A binder for this site on a PqqD family protein from unclassified Elusimicrobiota has to cover hydrophobic side chains, satisfy the backbone of an exposed strand, and accommodate the charges scattered around both. All structures and binding effects described here are computed, and none is measured.

Target sequence: MAAKEIFRMTPKTAGKGTTWKHSEHVAWRKVAGEAVILDVDTAVYYSLNGVGLRIWELLGERKPEAEILDAITSEYDAPRQRIAEDLERLLRRLKKEGIIAPA

Starting 93-residue minibinder: SESAKEIIKEIIDKILDIIERVFLLELRKRKRSDDFDLNFYRFEPFRGELRALIRRVEEAADNPEEVLVEVKDFFSSDSIEEYLEELEEELED

This is the structural model for those sequences.
């Protein structure tokens, strides 16, 4: 098996099954249809709106990104490409804040 | 111990109670958005106080009862009520 196959691997199969979970130091509640999230280590807290609550719940169920995208696309009236872009942006932000981690 | 874990859980729940009160007041200030407008907000009120309190809880794993008194005193403090009053005044404009 040649090492060149590794270098030619495209990202279309990579990243599609990425699975995240809530970080261990997170405590959260559903409040007024939104997620209110406390990082117990930093004492910073966050909120996510109604779509974000749904995404946050699916992350807690350890759904892969692809399944989250499918679920949000079926539940909300927005173009799939917009949902995918916004989901990727949200996941990058949640990861940067340290409130999700790889499952 | 199991009793220490339960006290720590109670402390975290009380911290969440305060955060919920702050969030509900801040929610009244937000502009409305469409169904899919994905918004993520970061908040820091009382962060220094909350961080100090959480650190005390972690350090007192064998003796969380002393920290519970500090937590109850913090939640009864004038500084929390003053902050909530200030936030409510901002909303009345």
């Amino acid at each position: 098996m040649a090492a060149k196959e590794i270098f030619r691997m495209t990202p279309k199969t990579a990243g599609k099954g990425t699975t995240w979970k809530h970080s261990e130091h997170v405590a959260w509640r559903k409040v007024a249809g939104e997620a209110v999230i406390l990082d117990v280590d930093t004492a910073v807290y966050y909120s996510l709106n109604g779509v974000g609550l749904r995404i946050w719940e699916l992350l807690g169920e350890r759904k892969p990104e692809a399944e989250i995208l499918d679920a949000i696309t079926s539940e909300y009236d927005a173009p799939r490409q917009r949902i995918a872009e916004d989901l990727e942006r949200l996941l990058r932000r949640l990861k940067k804040e340290g409130i999700i981690a790889p499952a | 111990s199991e009793s220490a874990k339960e006290i720590i859980k109670e402390i975290i729940d009380k911290i969440l109670d305060i955060i919920e009160r702050v969030f509900l007041l801040e929610l009244r200030k937000r502009k409305r958005s469409d169904d899919f407008d994905l918004n993520f907000y970061r908040f820091e009120p009382f962060r220094g106080e909350l961080r100090a309190l959480i650190r005390r809880v972690e350090e007192a794993a064998d003796n969380p009862e002393e920290v519970l008194v500090e937590v109850k005193d913090f939640f009864s403090s004038d500084s929390i009520e003053e902050y909530l009053e200030e936030l409510e005044e901002e909303l009345e404009d």

The first mutant changes isoleucine 54 to leucine, and it is predicted to bind the target more tightly. In the binder's second helix, either side chain rests against target Val40 and Ala43, so the gain may reflect a better fit or leucine's greater helix propensity. This becomes the current lead.

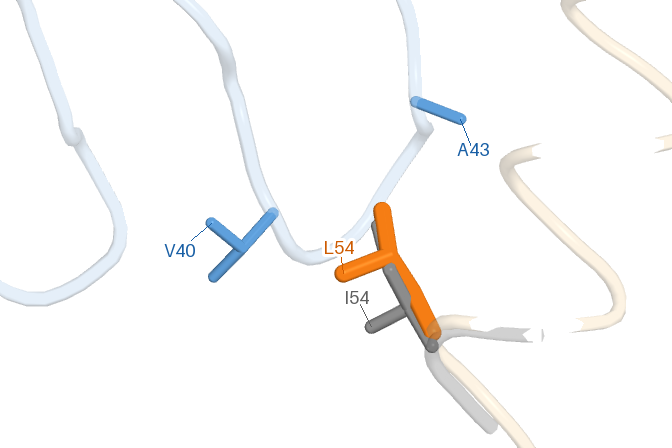
Isoleucine 54 to leucine beside target Val40 and Ala43, with the old side chain gray, the new one orange and target residues blue. In every panel, a dashed line is a polar contact in that particular model; some don't hold up in repeat predictions, and the text doesn't count them.

Taking leucine 54 to glutamate is expected to leave the binder less able to bind. Glutamate loses target Ala43 and only grazes Val40, and binder Asn39 loses its backbone bond to target Asn49. A carboxylate probably suits this nonpolar patch poorly, and Leu54 stays.

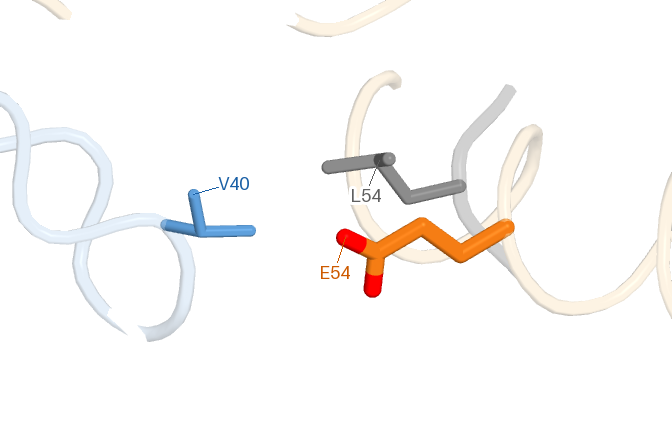
Leucine 54 to glutamate near target Val40, with the old binder overlaid on the new pose.

With leucine 16 to valine, phenylalanine 23 to tyrosine, phenylalanine 43 to leucine and arginine 47 to lysine, predicted binding gets much worse. Tyr23 adds hydrogen bonds to target Glu34 and Ser47, but Val16 loses target Ala27 and Leu38, and Lys47 drops the bond to the backbone of target Thr42. In the binder's strand, positions 41 and 43 stop pairing with target Ser47 and Tyr45. The losses plausibly outweigh the gain, though no single substitution can be blamed.

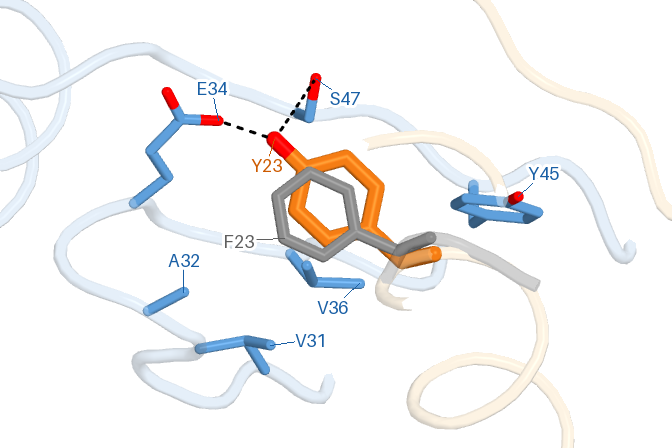
Phenylalanine 23 to tyrosine among target Val31, Glu34, Val36, Tyr45 and Ser47.

For phenylalanine 40 to leucine with proline 45 to lysine, both in binder loops, the computed verdict is an improved binder. Leu40 gives up target Leu90 and Glu97 but stays among Tyr46, Leu48, Arg93, Leu94 and Ile99, adding a backbone hydrogen bond to Arg93. Lys45 keeps proline's backbone bond to target Tyr45. Leucine may sit more comfortably in this pocket, but the credit is shared, and both carry forward.

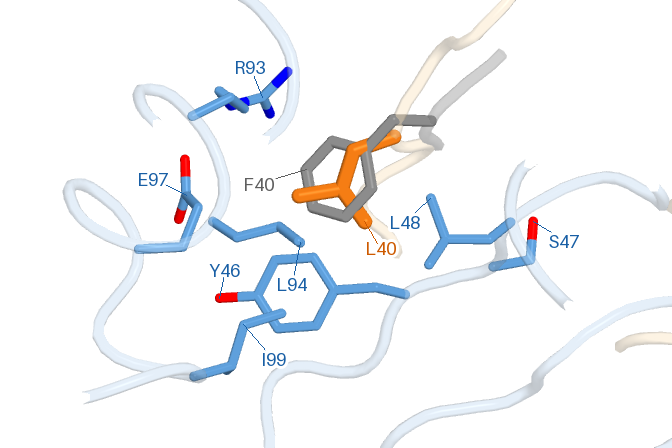
Phenylalanine 40 to leucine among target Tyr46, Leu48, Arg93, Leu94 and Ile99.

Aspartate 37 to glycine with tyrosine 41 to phenylalanine seems, in the model, to hurt binding. Their backbone bonds to target Asn49 and Ser47 persist, and binder Phe36 loses target Tyr76. These contacts do little to explain the decline, and the current lead stands.

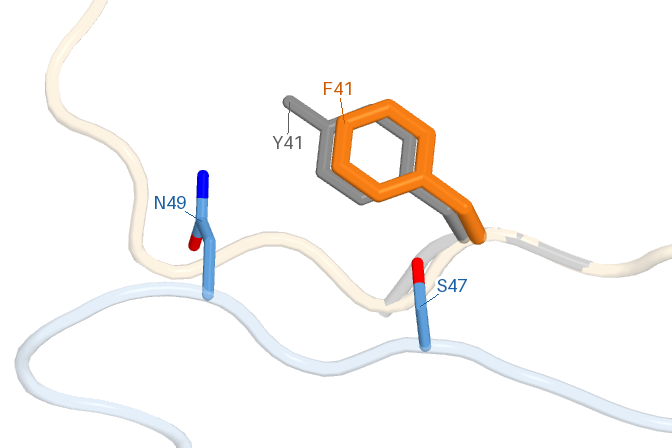
Tyrosine 41 to phenylalanine near target Ser47 and Asn49.

The sequence containing leucine 16 to glutamate and glutamate 20 to tryptophan is predicted to bind far more loosely. In the binder's first helix, Leu16 had covered target Ala27 and Leu38, while Glu20 formed a salt bridge with target Arg29. The mutant cannot be placed reliably, but putting charge on a nonpolar patch while removing a salt bridge is a plausible cause.

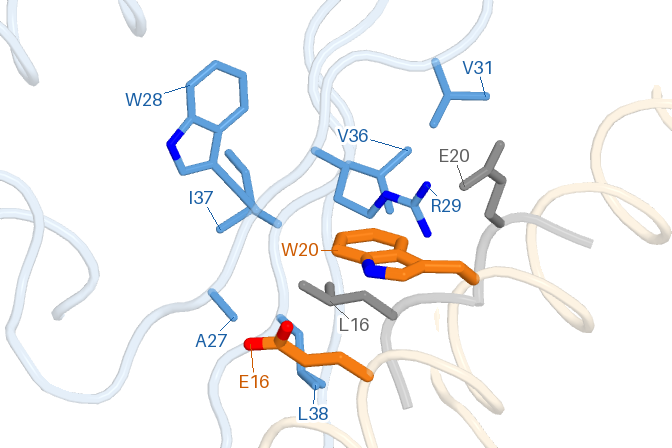
Leucine 16 to glutamate and glutamate 20 to tryptophan near target Ala27, Arg29, Val31 and Leu38.

Combining phenylalanine 23 to tyrosine, asparagine 39 to methionine, arginine 42 to leucine and leucine 54 to histidine is expected to leave the binder much less able to bind. No trustworthy pose emerges, so the new contacts are unknown. Leucine cannot keep Arg42's salt bridge to target Glu97, and histidine brings polarity to the target's Val40 patch. Either could contribute.

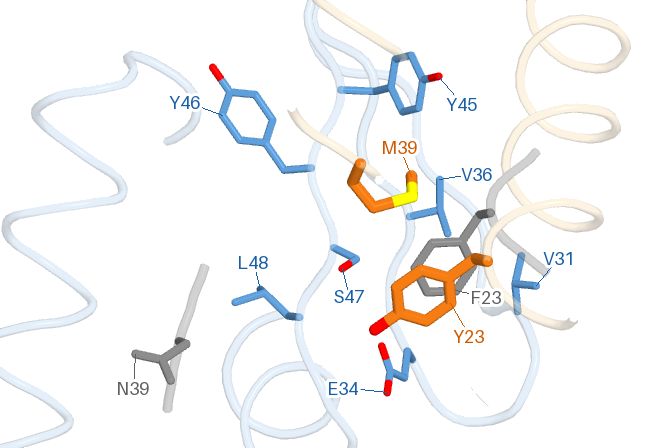
Phenylalanine 23 to tyrosine and asparagine 39 to methionine, overlaid on the earlier pose near target Glu34, Val36, Ser47 and Leu48.

When it comes to phenylalanine 23 to valine, tyrosine 41 to phenylalanine and alanine 60 to lysine, modelled binding gets better. Val23 keeps target Val36, leaves Val31, Glu34 and Ser47, and reaches Tyr45. Phe41 preserves strand pairing, and position 60 has no stable contact before or after. Binder Val22 and Leu50 now meet target Tyr45, and Ile19 meets target Val36, suggesting that a smaller residue 23 lets the helices settle closer. All three enter the current lead.

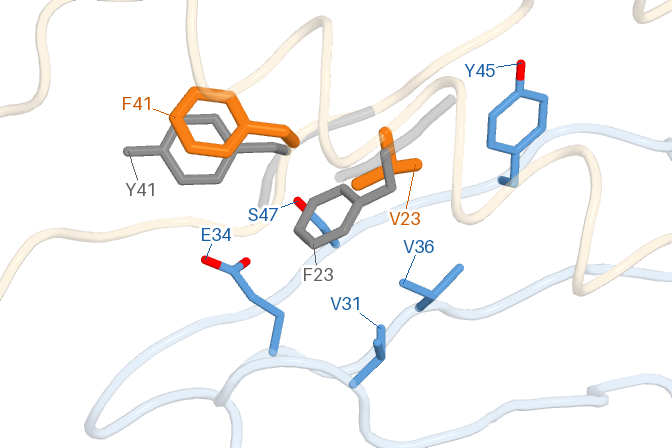
Phenylalanine 23 to valine and tyrosine 41 to phenylalanine near target Val36, Tyr45 and Ser47.

For aspartate 13 to glutamine, aspartate 17 to valine, arginine 32 to glutamine and phenylalanine 43 to glycine, the predicted verdict is a severely impaired binder. Both aspartates' salt bridges to target Arg29 vanish, while position 32 remains without steady contact. Gly43 loses the backbone pairing with target Tyr45 and the packing against Tyr45 and Tyr46. Lost charge pairing and a more flexible strand may both contribute.

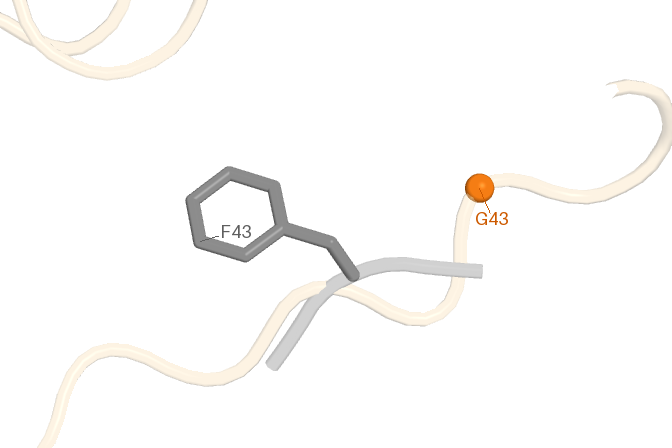
Phenylalanine 43 to glycine, with the old binder overlaid on the new pose and no target residue near enough to draw.

The set of valine 22 to isoleucine, aspartate 37 to glycine, phenylalanine 43 to tyrosine and arginine 51 to lysine appears to help predicted binding. Tyr43 retains phenylalanine's contacts and adds packing and a hydrogen bond with target Ser47. Gly37 gains a backbone bond to target Asn49, Lys51 keeps target Ala43, and Ile22 eases away from target Tyr45. The new hydrogen bonds may outweigh binder Asp13's lost salt bridge. All four carry forward, so Gly37 and Phe41, unfavorable together earlier, now coexist in the current lead.

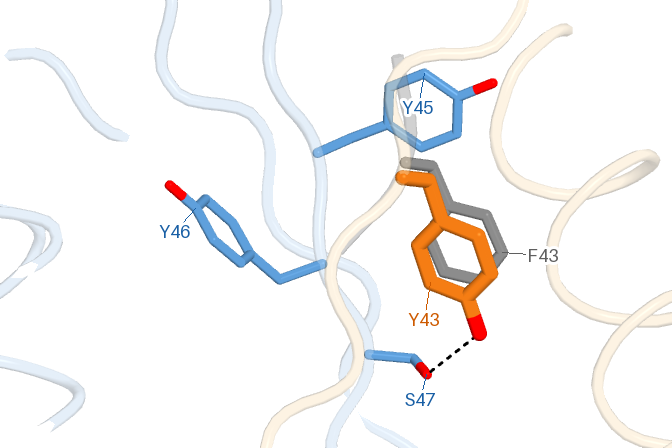
Phenylalanine 43 to tyrosine against target Tyr45, Tyr46 and Ser47.

The sequence with leucine 16 to tryptophan, phenylalanine 36 to glutamate and phenylalanine 41 to serine is computed to bind much more loosely. Trp16 spreads onto target Val36 and Leu38, but binder Asp17 loses its salt bridge to target Arg29 as Asp13 regains one, and Ile19 leaves target Val36. Position 36 remains marginal, and Ser41 keeps its backbone pairing. The bulky indole may displace its neighbors, though it is not tested alone.

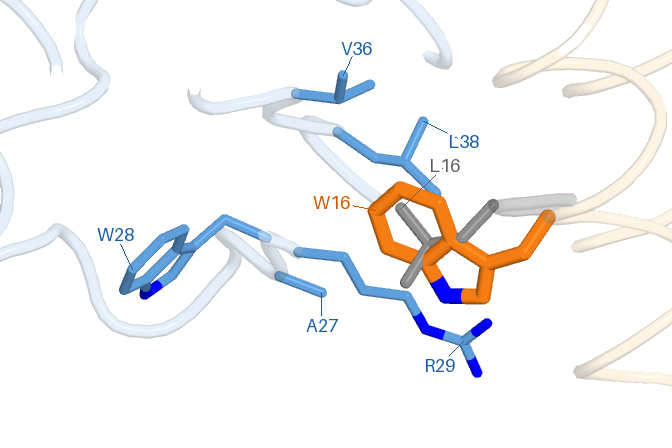
Leucine 16 to tryptophan against target Ala27, Trp28, Arg29, Val36 and Leu38.

Aspartate 17 to proline is expected to leave the binder far less able to bind. The salt bridge with target Arg29 dwindles to a glancing contact. Proline also lacks the amide hydrogen a helix needs, so distortion may compound the lost charge.

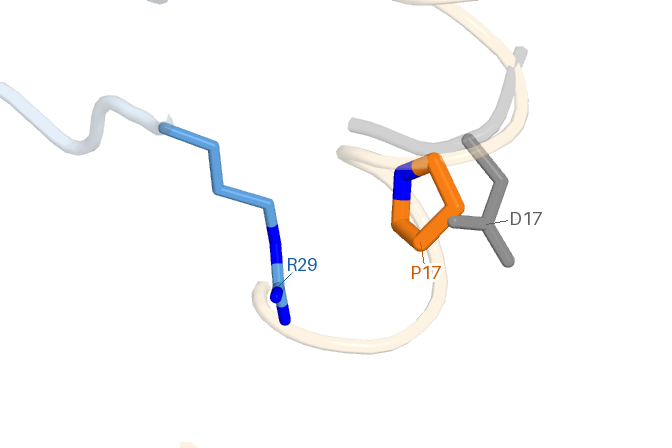
Aspartate 17 to proline beside target Arg29.

With leucine 40 to valine, predicted binding gets much worse. Valine keeps only target Tyr46 from the pocket and loses the backbone bond to Arg93. The pose shifts, and binder Leu38 leaves target Val51, Ile55 and Asp86. Valine is probably too short to anchor this loop.

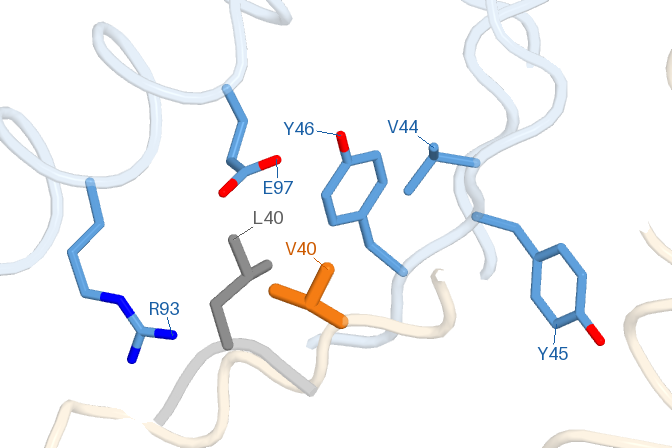
Leucine 40 to valine near target Tyr46, Arg93 and Glu97, with the old binder overlaid on the new pose.

For leucine 40 to alanine, phenylalanine 41 to valine, glutamate 44 to leucine and leucine 50 to isoleucine, the modelled verdict is a greatly impaired binder. Ala40 vacates the pocket, and Val41 no longer pairs with target Ser47. Leu44 gains target Tyr45 while Ile50 loses it. The result is consistent with position 40 needing reach, although the other substitutions may contribute.

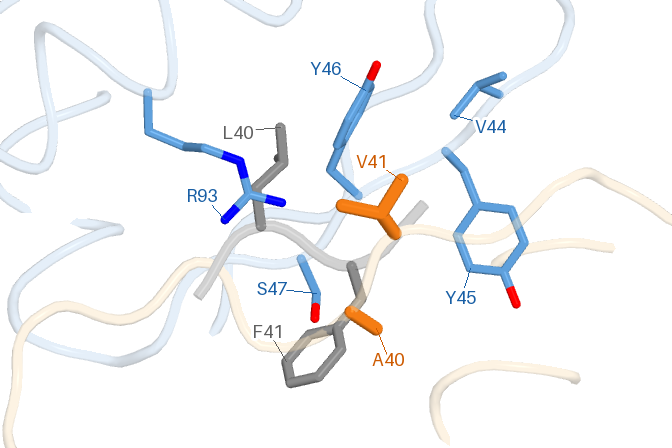
Leucine 40 to alanine and phenylalanine 41 to valine near target Tyr46, Ser47 and Arg93, with the old binder overlaid on the new pose.

Isoleucine 15 to valine with leucine 50 to phenylalanine seems to hurt predicted binding badly. Val15 still meets target Leu38, but Phe50 trades packing on target Tyr45 for faint contacts with Leu38, Val40 and Ala43. Binder Leu54 also loses target Ala43, suggesting that the ring disturbs the second helix's seating.

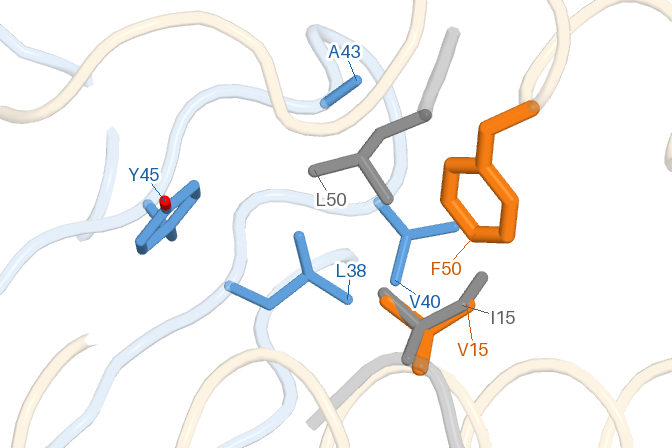
Isoleucine 15 to valine and leucine 50 to phenylalanine near target Leu38, Val40, Ala43 and Tyr45.

The sequence containing leucine 27 to isoleucine and proline 64 to leucine is predicted to bind about as tightly as the current lead. Position 27 still rests on target Glu34, and position 64, in the third helix, has no steady contact. New polar contacts from binder Arg30 and Asn39 bring no evident benefit, and neither substitution is kept.

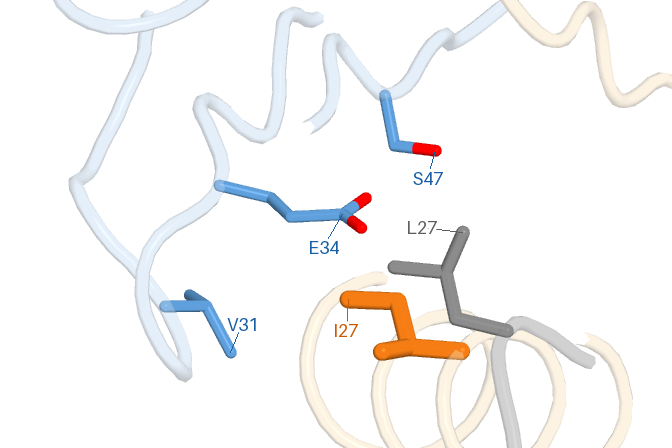
Leucine 27 to isoleucine near target Val31, Glu34 and Ser47.

Glutamate 20 to arginine is expected to leave the binder less able to bind. Packing on target Val31 survives, but a positive charge replaces the salt bridge partner of target Arg29. Binder Asp13 regains a bridge to that arginine, apparently without fully compensating, so Glu20 stays.

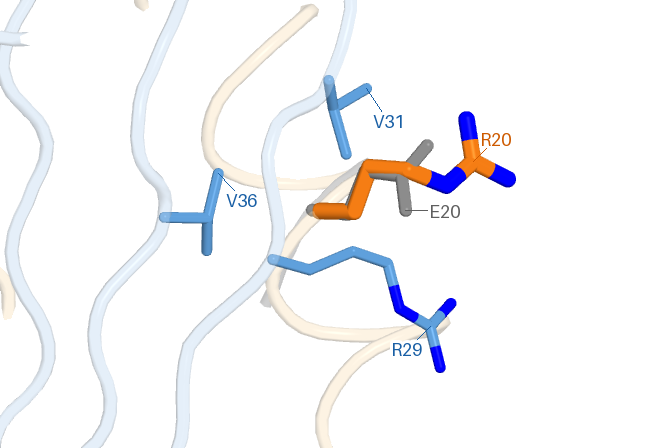
Glutamate 20 to arginine near target Arg29, Val31 and Val36.

The best design overall is the mutant that introduced Ile22, Gly37, Tyr43 and Lys51, which also inherits Val23, Leu40, Phe41, Lys45, Leu54 and Lys60. It is predicted to bind far better than the start, with a confidently modelled interface.

Final sequence: SESAKEIIKEIIDKILDIIERIVLLELRKRKRSDDFGLNLFRYEKFRGELKALLRRVEEKADNPEEVLVEVKDFFSSDSIEEYLEELEEELED

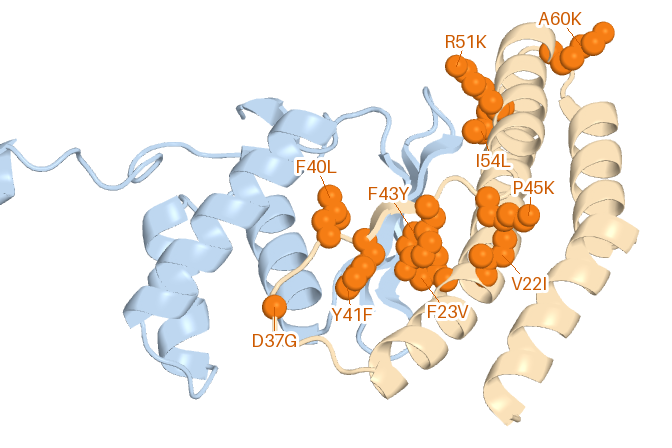
The final complex, with the target pale blue, the binder pale orange and side chains that differ from the start as orange spheres.

The predictions favor leucine at binder position 40, filling the pocket around target Tyr46, Leu48, Leu94 and Ile99, followed by a strand whose positions 41 and 43 pair with target Ser47 and Tyr45. They favor acids at 17 and 20 facing target Arg29, and leucine at 54 against target Val40 and Ala43. Less directly, since these were changed only in combination, they favor an aromatic at 43, Arg42 opposite target Glu97, leucines at 16 and 50, and a compact nonpolar residue at 23.

The predictions argue against shortening residue 40, placing proline at 17, reversing the charge at 20 or putting an acid at 54. Large rings at 16 or 50 and glycine at 43 are also suspect, having appeared only in combinations predicted to bind much more weakly.